Target, a Campylobacter XRE family transcriptional regulator: MQSFKWQISKRLKQAMRERDIDNLTLVRRTDELYSRSHPGHDEDMRAEVYTVLDEYAPNVDIEIFDLVCKILDVKIELGKDA

Starting antibody Fv (heavy chain HC, light chain LC, each numbered sequentially): VH: EVQLVESGGGLVQPGGSLRLSCAASGYISSSIQIHWVRQAPGKGLEWIGGIKLSNGETIFSPKFKGRFTISADTSKNTAYLQMNSLRAEDTAVYYCARTRGTGIFNYWGQGTLVTVSS VL: DIQMTQSPSSLSASVGDRVTITCRASSSDFDGSVHWYQQKPGKAPKLLIYSAKYLRSGVPSRFSGSRSGTDFTLTISSLQPEDFATYYCQQYYSGITFGQGTKVEIK

Here is the predicted structure of the unmutated complex.
Amino acid sequence: MQSFKWQISKRLKQAMRERDIDNLTLVRRTDELYSRSHPGHDEDMRAEVYTVLDEYAPNVDIEIFDLVCKILDVKIELGKDA
Amino acid sequence: EVQLVESGGGLVQPGGSLRLSCAASGYISSSIQIHWVRQAPGKGLEWIGGIKLSNGETIFSPKFKGRFTISADTSKNTAYLQMNSLRAEDTAVYYCARTRGTGIFNYWGQGTLVTVSS
Amino acid sequence: DIQMTQSPSSLSASVGDRVTITCRASSSDFDGSVHWYQQKPGKAPKLLIYSAKYLRSGVPSRFSGSRSGTDFTLTISSLQPEDFATYYCQQYYSGITFGQGTKVEIK
């Protein structure tokens, strides 16, 4: 069975194709949004964005994950109790 | 600019205790974790554990849980490794390293040497 | 705990050689990724590759990484004098573990 992270990463990459957004553009937009709430931030966030996109990288920076979802207009909703 | 500086290493007798410090500079956010990794002379890297600076949550290698503890002082952006009941095999260079929770250690300190010897 | 076994433990090579180092996870259920570090004597490790295949900014393109199942490979396409070092793989799927290291020495 494919993990939840695997499925989400595949969906995010599909959203990138739908919007014609490449990896470096996504990094740039993520950094712009992150910097607004983190004024003093001067780090390259490429690794953090790439781990969100990588279906084999289960550990992510959750704030970066949230920003990537917002940029790509991907909404993640919790299902009803099983 | 991100920098990590370890301190507190030195010579200690078996059975003794020592506290190492890792002072972090540069941008600090709620996702930042500091981890401790040691390297015995001529040996490989061995993960000890880590701490999230913002809230003090820790994770440990099962090998070290009990004898070693990790803490942080968020006002100083500093993590600590408390080592108790030290043995000769704990002789190593102790590094700290930083991640944003991804497990990618893109910043390391210079290391501090701990020698456990009679 | 997931153990990472590197092969070979050491190798001798000449400048210009293609060098391949492998890292294998102990469990076939391993569903994580691997990061690669270079360490020179007396220095802290330095990140080369994250998530199996992405180069850290500033790392020369002669370095590459790949995955096949639970086997991970670091390749140096044309070894340079500054590449003589020890290389470690590292996982963060279940706890954190490093491979035992691969020392690359001048022939």
């Amino acid at each position: 069975m494919q993990s939840f992270k695997w499925q989400i990463s595949k969906r995010l990459k599909q959203a990138m194709r739908e919007r014609d957004i490449d990896n470096l553009t996504l990094v740039r937009r993520t950094d712009e949004l992150y910097s607004r709430s983190h004024p003093g931030h001067d780090e390259d966030m490429r690794a953090e964005v790439y781990t969100v996109l990588d279906e084999y990288a289960p550990n992510v920076d959750i704030e970066i994950f949230d920003l990537v979802c917002k940029i790509l207009d991907v909404k993640i909703e919790l299902g009803k109790d099983a | 600019e991100v920098q990590l500086v370890e301190s507190g290493g030195g010579l200690v007798q078996p059975g003794g205790s020592l506290r190492l410090s890792c002072a972090a500079s540069g941008y600090i956010s709620s996702s930042i974790q500091i981890h401790w990794v040691r390297q015995a002379p001529g040996k490989g890297l061995e993960w000890i554990g880590g701490i999230k600076l913002s809230n003090g949550e820790t994770i440990f290698s099962p090998k070290f849980k009990g004898r070693f503890t990790i803490s942080a002082d968020t006002s100083k952006n500093t993590a600590y490794l408390q080592m108790n009941s030290l043995r000769a095999e704990d002789t190593a260079v102790y590094y700290c390293a930083r991640t944003r929770g991804t497990g990618i250690f893109n910043y390391w300190g210079q290391g501090t040497l701990v020698t456990v010897s009679s | 705990d997931i153990q990472m076994t590197q092969s070979p433990s050491s190798l001798s090579a000449s400048v210009g050689d293609r060098v391949t180092i492998t890292c294998r996870a102990s469990s076939s259920d391993f569903d994580g990724s691997v990061h690669w570090y270079q360490q020179k004597p007396g220095k802290a490790p330095k990140l080369l590759i994250y998530s199996a295949k992405y180069l850290r900014s500033g790392v020369p393109s002669r370095f590459s990484g790949s995955r096949s199942g639970t086997d991970f490979t670091l390749t140096i396409s044309s070894l340079q004098p500054e590449d003589f070092a020890t290389y470690y793989c590292q996982q963060y799927y279940s706890g954190i573990t490093f491979g035992q290291g691969t020392k690359v020495e001048i022939k």

Structures and outcomes are computed, not measured, with each substitution's effect inferred from a model's assessment of the interface.

## Round 1

What do Y to N at HC position 27 (CDR-H1) and G to Y at LC position 32 (CDR-L1) do?

Result: The variant scores level with its parent, the starting design, which stays. HC Y27 rests against target H38, G40 and H41, whereas asparagine only grazes P39, suggesting that this packing is dispensable. LC position 32 remains marginal.

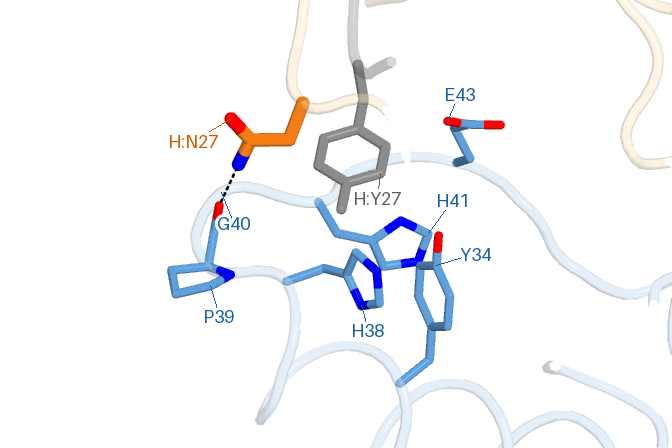
HC Y to N at position 27 near target H38 to H41, with the old side chain gray, the new orange and target residues blue. Only one of the repeated predictions is pictured each time, with dashes for its possible hydrogen bonds; only those that persist from model to model count as bonds in the text.

## Round 2

How about N to Y at HC position 106 (CDR-H3) with D to F at LC position 31 (CDR-L1)?

Result: The pair is predicted to impair binding and is dropped. HC Y106 newly reaches target A47, but LC F31 only brushes target Y56. Nearby LC S33 loses its backbone hydrogen bond to that tyrosine, which may outweigh the gain.

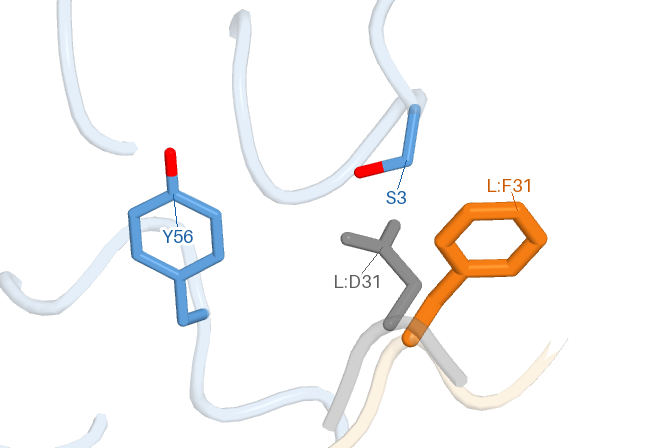
LC D to F at position 31, with target S3 and Y56.

## Round 3

What follows from I to R at HC position 104 (CDR-H3) and Y to H at LC position 92 (CDR-L3)?

Result: This scores below the parent, which is retained. Where isoleucine made little contact, HC R104 forms a salt bridge with target E48 and a hydrogen bond to T51. LC H92 still lies against target N59. HC R100 loses packing on target M45 and D61, but the contacts offer no clear explanation.

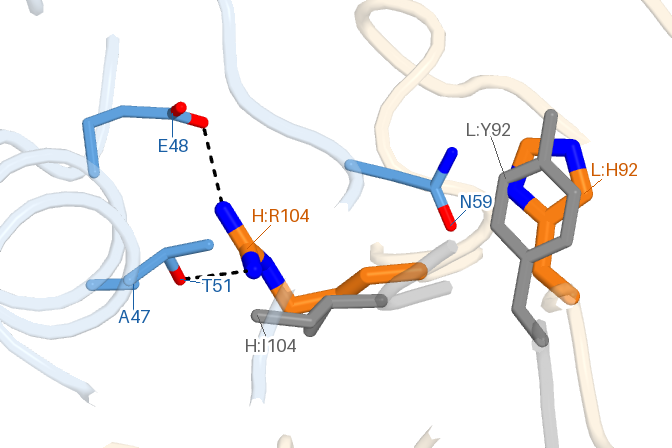
HC I to R at position 104 and LC Y to H at position 92, with target A47, E48, T51 and N59.

## Round 4

What happens with S to Y at HC position 29 and S to T at HC position 31, both in CDR-H1?

Result: Binding is predicted to improve, and this becomes the parent. Serine at HC position 29 hardly reached the target. Tyrosine packs against target Y34, H41 and E43, and hydrogen-bonds to H41 and the E43 backbone. HC T31 keeps serine's hydrogen bond to target D61 and adds packing on D61 and E63, while HC S30 gains a bond to E63. Both larger side chains plausibly fill unused space.

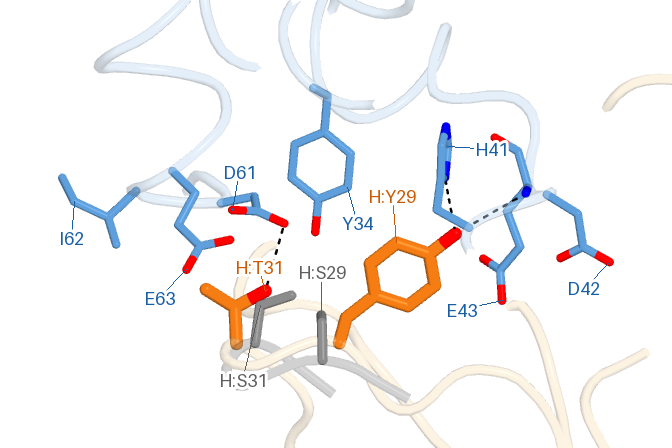
HC S to Y at position 29 and S to T at position 31, with target Y34, H41, E43, D61 and E63.

## Round 5

What about Y to F at HC position 29 with D to P at LC position 31?

Result: The variant scores below the parent and is set aside. HC F29 still packs on target Y34 and H41 but lacks tyrosine's hydrogen bonds. LC P31, like the aspartate, only skims target Y56. The missing hydroxyl is the likelier cause, though it is not tested alone.

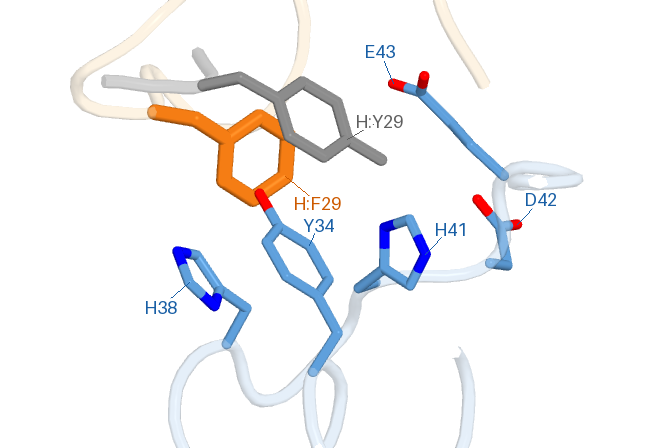
HC Y to F at position 29, with target Y34, H38, H41 and E43.

## Round 6

How do R to F at HC position 100 (CDR-H3) and Y to L at LC position 50 (framework) fare?

Result: They score far below the parent and are discarded. HC R100 forms salt bridges with target E48 and D61. Phenylalanine packs on target M45 and E48 but cannot pair with charges. Since LC L50 preserves contact with target A47 and adds Y50, the lost positive charge probably matters more.

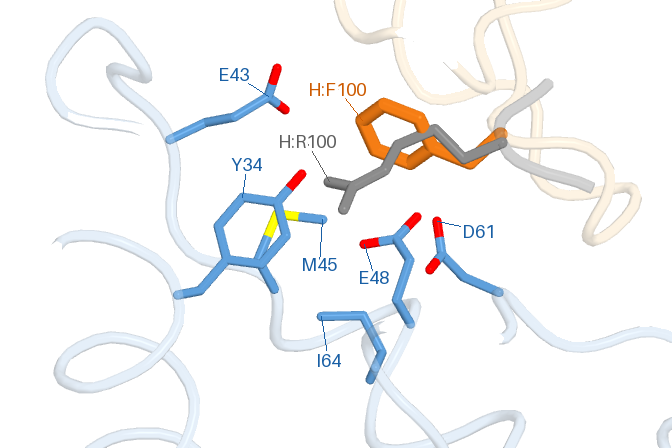
HC R to F at position 100, with target E43, M45, E48 and D61.

## Round 7

What comes of D to N at LC position 31 and Y to I at LC position 54 (CDR-L2)?

Result: The pair scores above the parent and replaces it. LC N31 settles against target Y56, which aspartate only brushed. LC I54 maintains the packing on target Y50, and LC S51 gains a hydrogen bond to target D54. Shedding a negative charge may suit this acidic surface, but neither substitution can be credited alone.

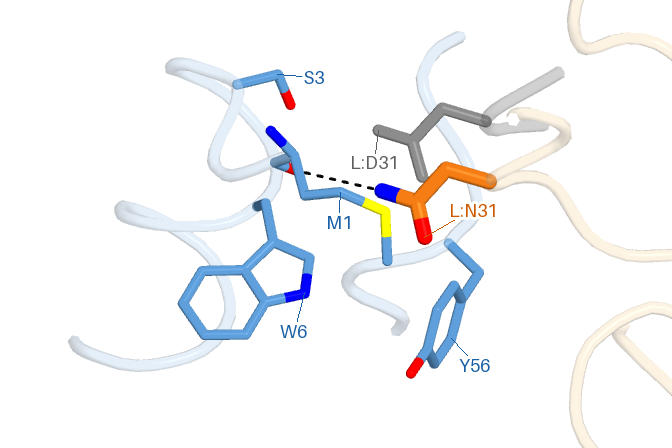
LC D to N at position 31, with target M1, S3, W6 and Y56.

## Round 8

What is the effect of G to N at HC position 101 (CDR-H3) and D to S at LC position 29 (CDR-L1)?

Result: Predicted binding is essentially unchanged, so the parent stays. HC N101 adds a hydrogen bond to the target V60 backbone, perhaps offset by CDR-H1 losing contacts with target E63. LC position 29 has no lasting contact either way.

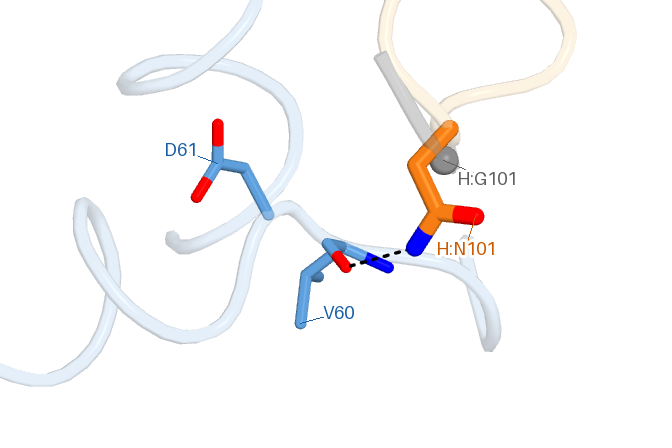
HC G to N at position 101, with target V60 and D61.

## Round 9

And G to N at HC position 101 with K to Q at HC position 52 (CDR-H2)?

Result: This ties with the parent and is not kept. HC position 52 has no stable contact before or after. Here HC N101, like glycine, only grazes target N59 and V60, so its earlier hydrogen bond looks unreliable.

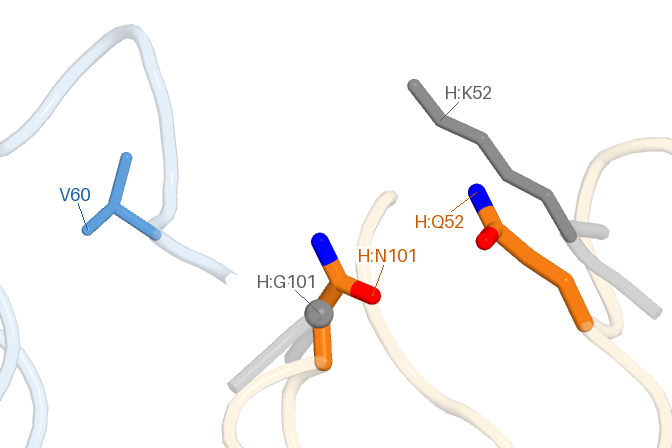
HC G to N at position 101 and K to Q at position 52, with target V60.

## Round 10

What do Y to W at HC position 29 and G to Q at LC position 32 bring?

Result: They are predicted to impair binding greatly and are dropped. HC W29 makes only glancing contact with target Y34 and E43, losing tyrosine's hydrogen bonds to H41 and the D42 and E43 backbone. The bulkier ring probably fits poorly, despite LC Q32 gaining contact with target P58.

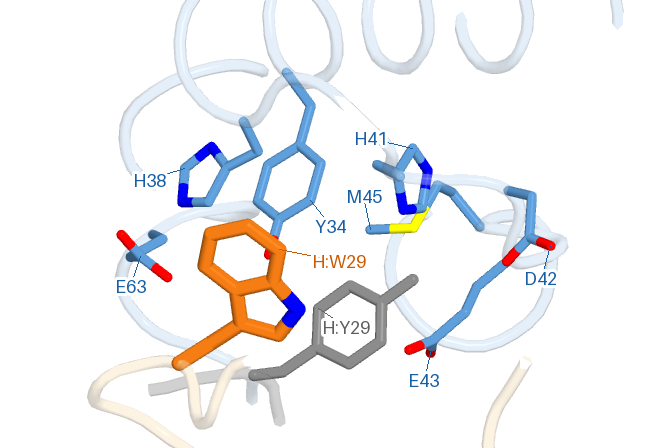
HC Y to W at position 29, with target Y34, H41, D42 and E43.

## Round 11

How does the design respond to R to F at HC position 98 (CDR-H3) and L to H at LC position 55 (CDR-L2)?

Result: It scores far below the parent, which stands. The salt bridge from HC R98 to target E43 disappears, as do the HC Y29 hydrogen bonds, suggesting that arginine helps hold this target loop in place. LC position 55 keeps its backbone bond to target R46.

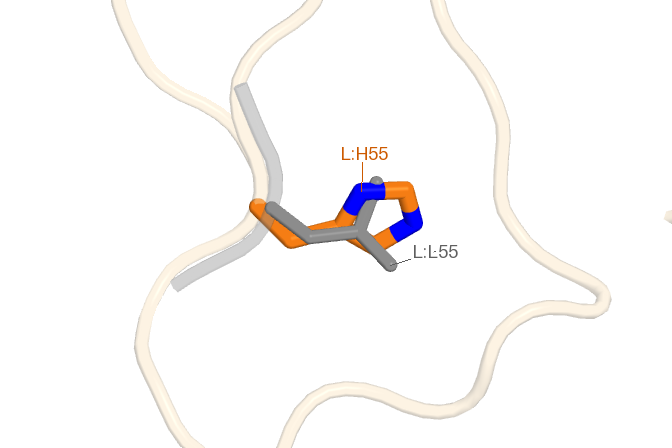
LC L to H at position 55, with no target residue close enough to draw.

## Round 12

What about I to A at HC position 32 (CDR-H1) with N to Q at HC position 106?

Result: Predicted binding improves, giving a new parent. Asparagine only brushed target E43, whereas the longer HC Q106 hydrogen-bonds to E48. LC Y50 also gains a bond to the target A47 backbone. HC position 32 makes no lasting contact either way, though it could contribute indirectly.

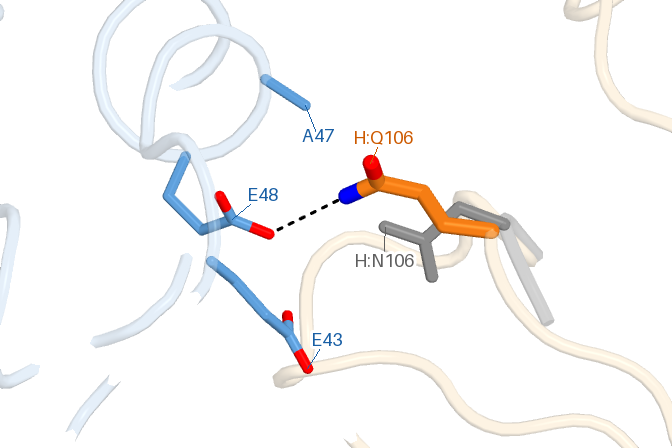
HC N to Q at position 106, with target E43, A47 and E48.

## Round 13

Where do S to K at HC position 30 (CDR-H1) and R to I at HC position 98 lead?

Result: The variant falls far below the parent and is discarded. HC K30 gives up serine's hydrogen bond to target E63 without forming a salt bridge. HC I98 loses the pairing with target E43, and HC Y29 again loses contacts, echoing round 11.

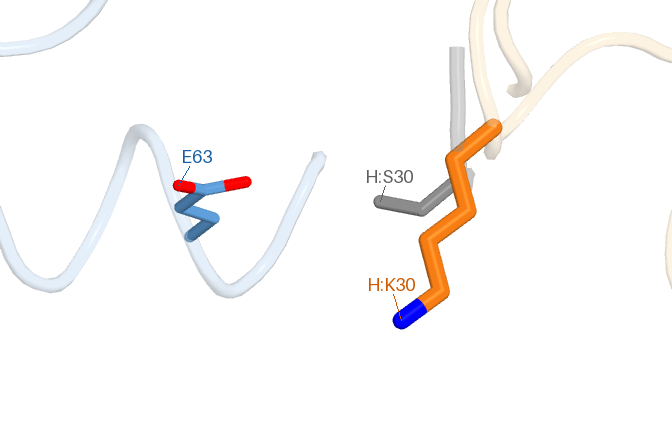
HC S to K at position 30, with target E63.

## Round 14

What follows from Y to S at HC position 29 and T to K at HC position 31?

Result: A large loss of binding is predicted, so the parent remains. HC S29 seems too short to reproduce tyrosine's packing and hydrogen bonds. HC K31 forms a salt bridge with target D61, but threonine's packing on E63 and the HC S30 bond to it are gone.

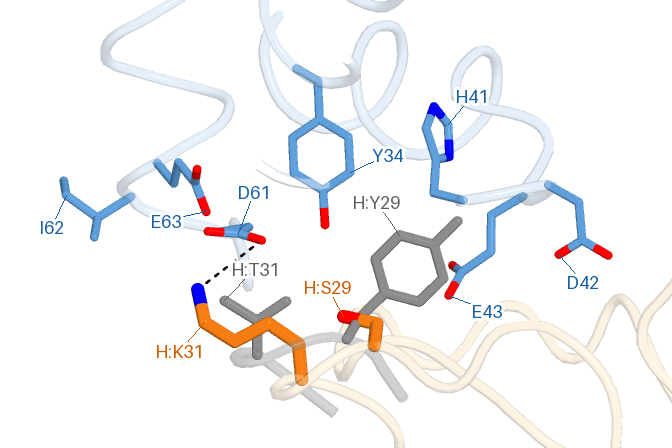
HC Y to S at position 29 and T to K at position 31, with target Y34, H41, E43, D61 and E63.

## Round 15

What happens with Y to E at HC position 29 and T to A at HC position 31?

Result: The pair scores below the parent and is not kept. HC E29 trades tyrosine's contacts for a negative charge near target E43, a likely repulsion. HC A31 lacks the hydroxyl that bonded to target D61.

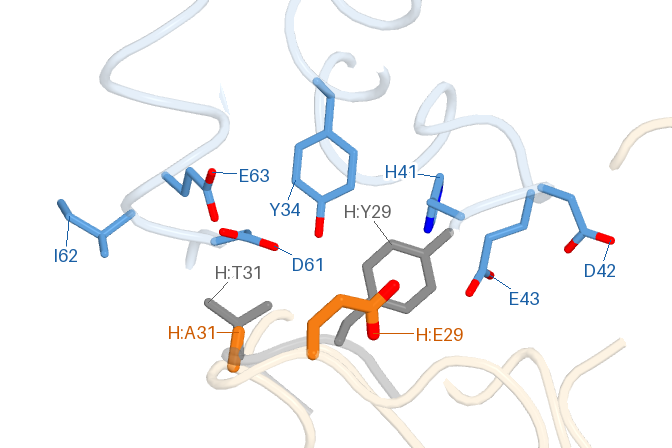
HC Y to E at position 29 and T to A at position 31, with target H41, E43, D61 and E63.

## The final design

The best design combines the substitutions of rounds 4, 7 and 12, and scores far above the start, with a confidently predicted interface.

Final sequence: VH: EVQLVESGGGLVQPGGSLRLSCAASGYIYSTAQIHWVRQAPGKGLEWIGGIKLSNGETIFSPKFKGRFTISADTSKNTAYLQMNSLRAEDTAVYYCARTRGTGIFQYWGQGTLVTVSS VL: DIQMTQSPSSLSASVGDRVTITCRASSSDFNGSVHWYQQKPGKAPKLLIYSAKILRSGVPSRFSGSRSGTDFTLTISSLQPEDFATYYCQQYYSGITFGQGTKVEIK

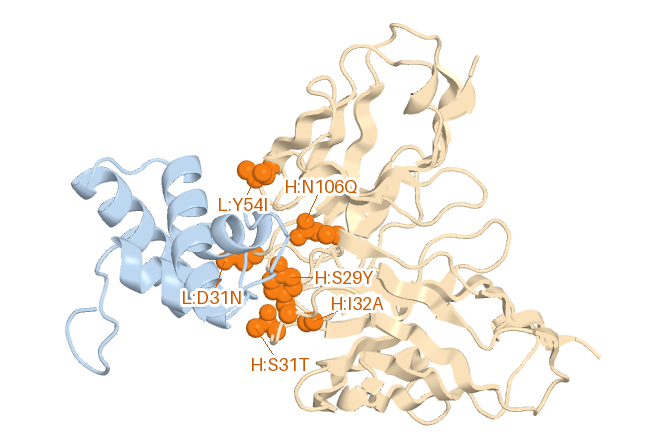
The final complex, with the target pale blue, the antibody pale orange and changed side chains as orange spheres.

## What this target wants

Although substitutions were always tested in pairs, the predictions consistently favor tyrosine at HC position 29, offering both a ring and a hydroxyl to target Y34 and the H41 to E43 loop. They favor arginines at HC positions 98 and 100 against target E43, E48 and D61. Neutral hydrogen-bonding side chains complete this acidic site: HC S30 and T31 for target E63 and D61, and HC Q106 for E48.

In the favored design, LC N31 and S33 meet target Y56, the hydrophobic LC Y50 and I54 cover target Y50, and LC Y92 meets target N59.

The predictions argue against replacing HC Y29, swapping either arginine for a hydrophobic residue, or placing an acid beside target E43. Extra positive charge is no shortcut, as variants adding it at HC position 30, 31 or 104 all score below their parents.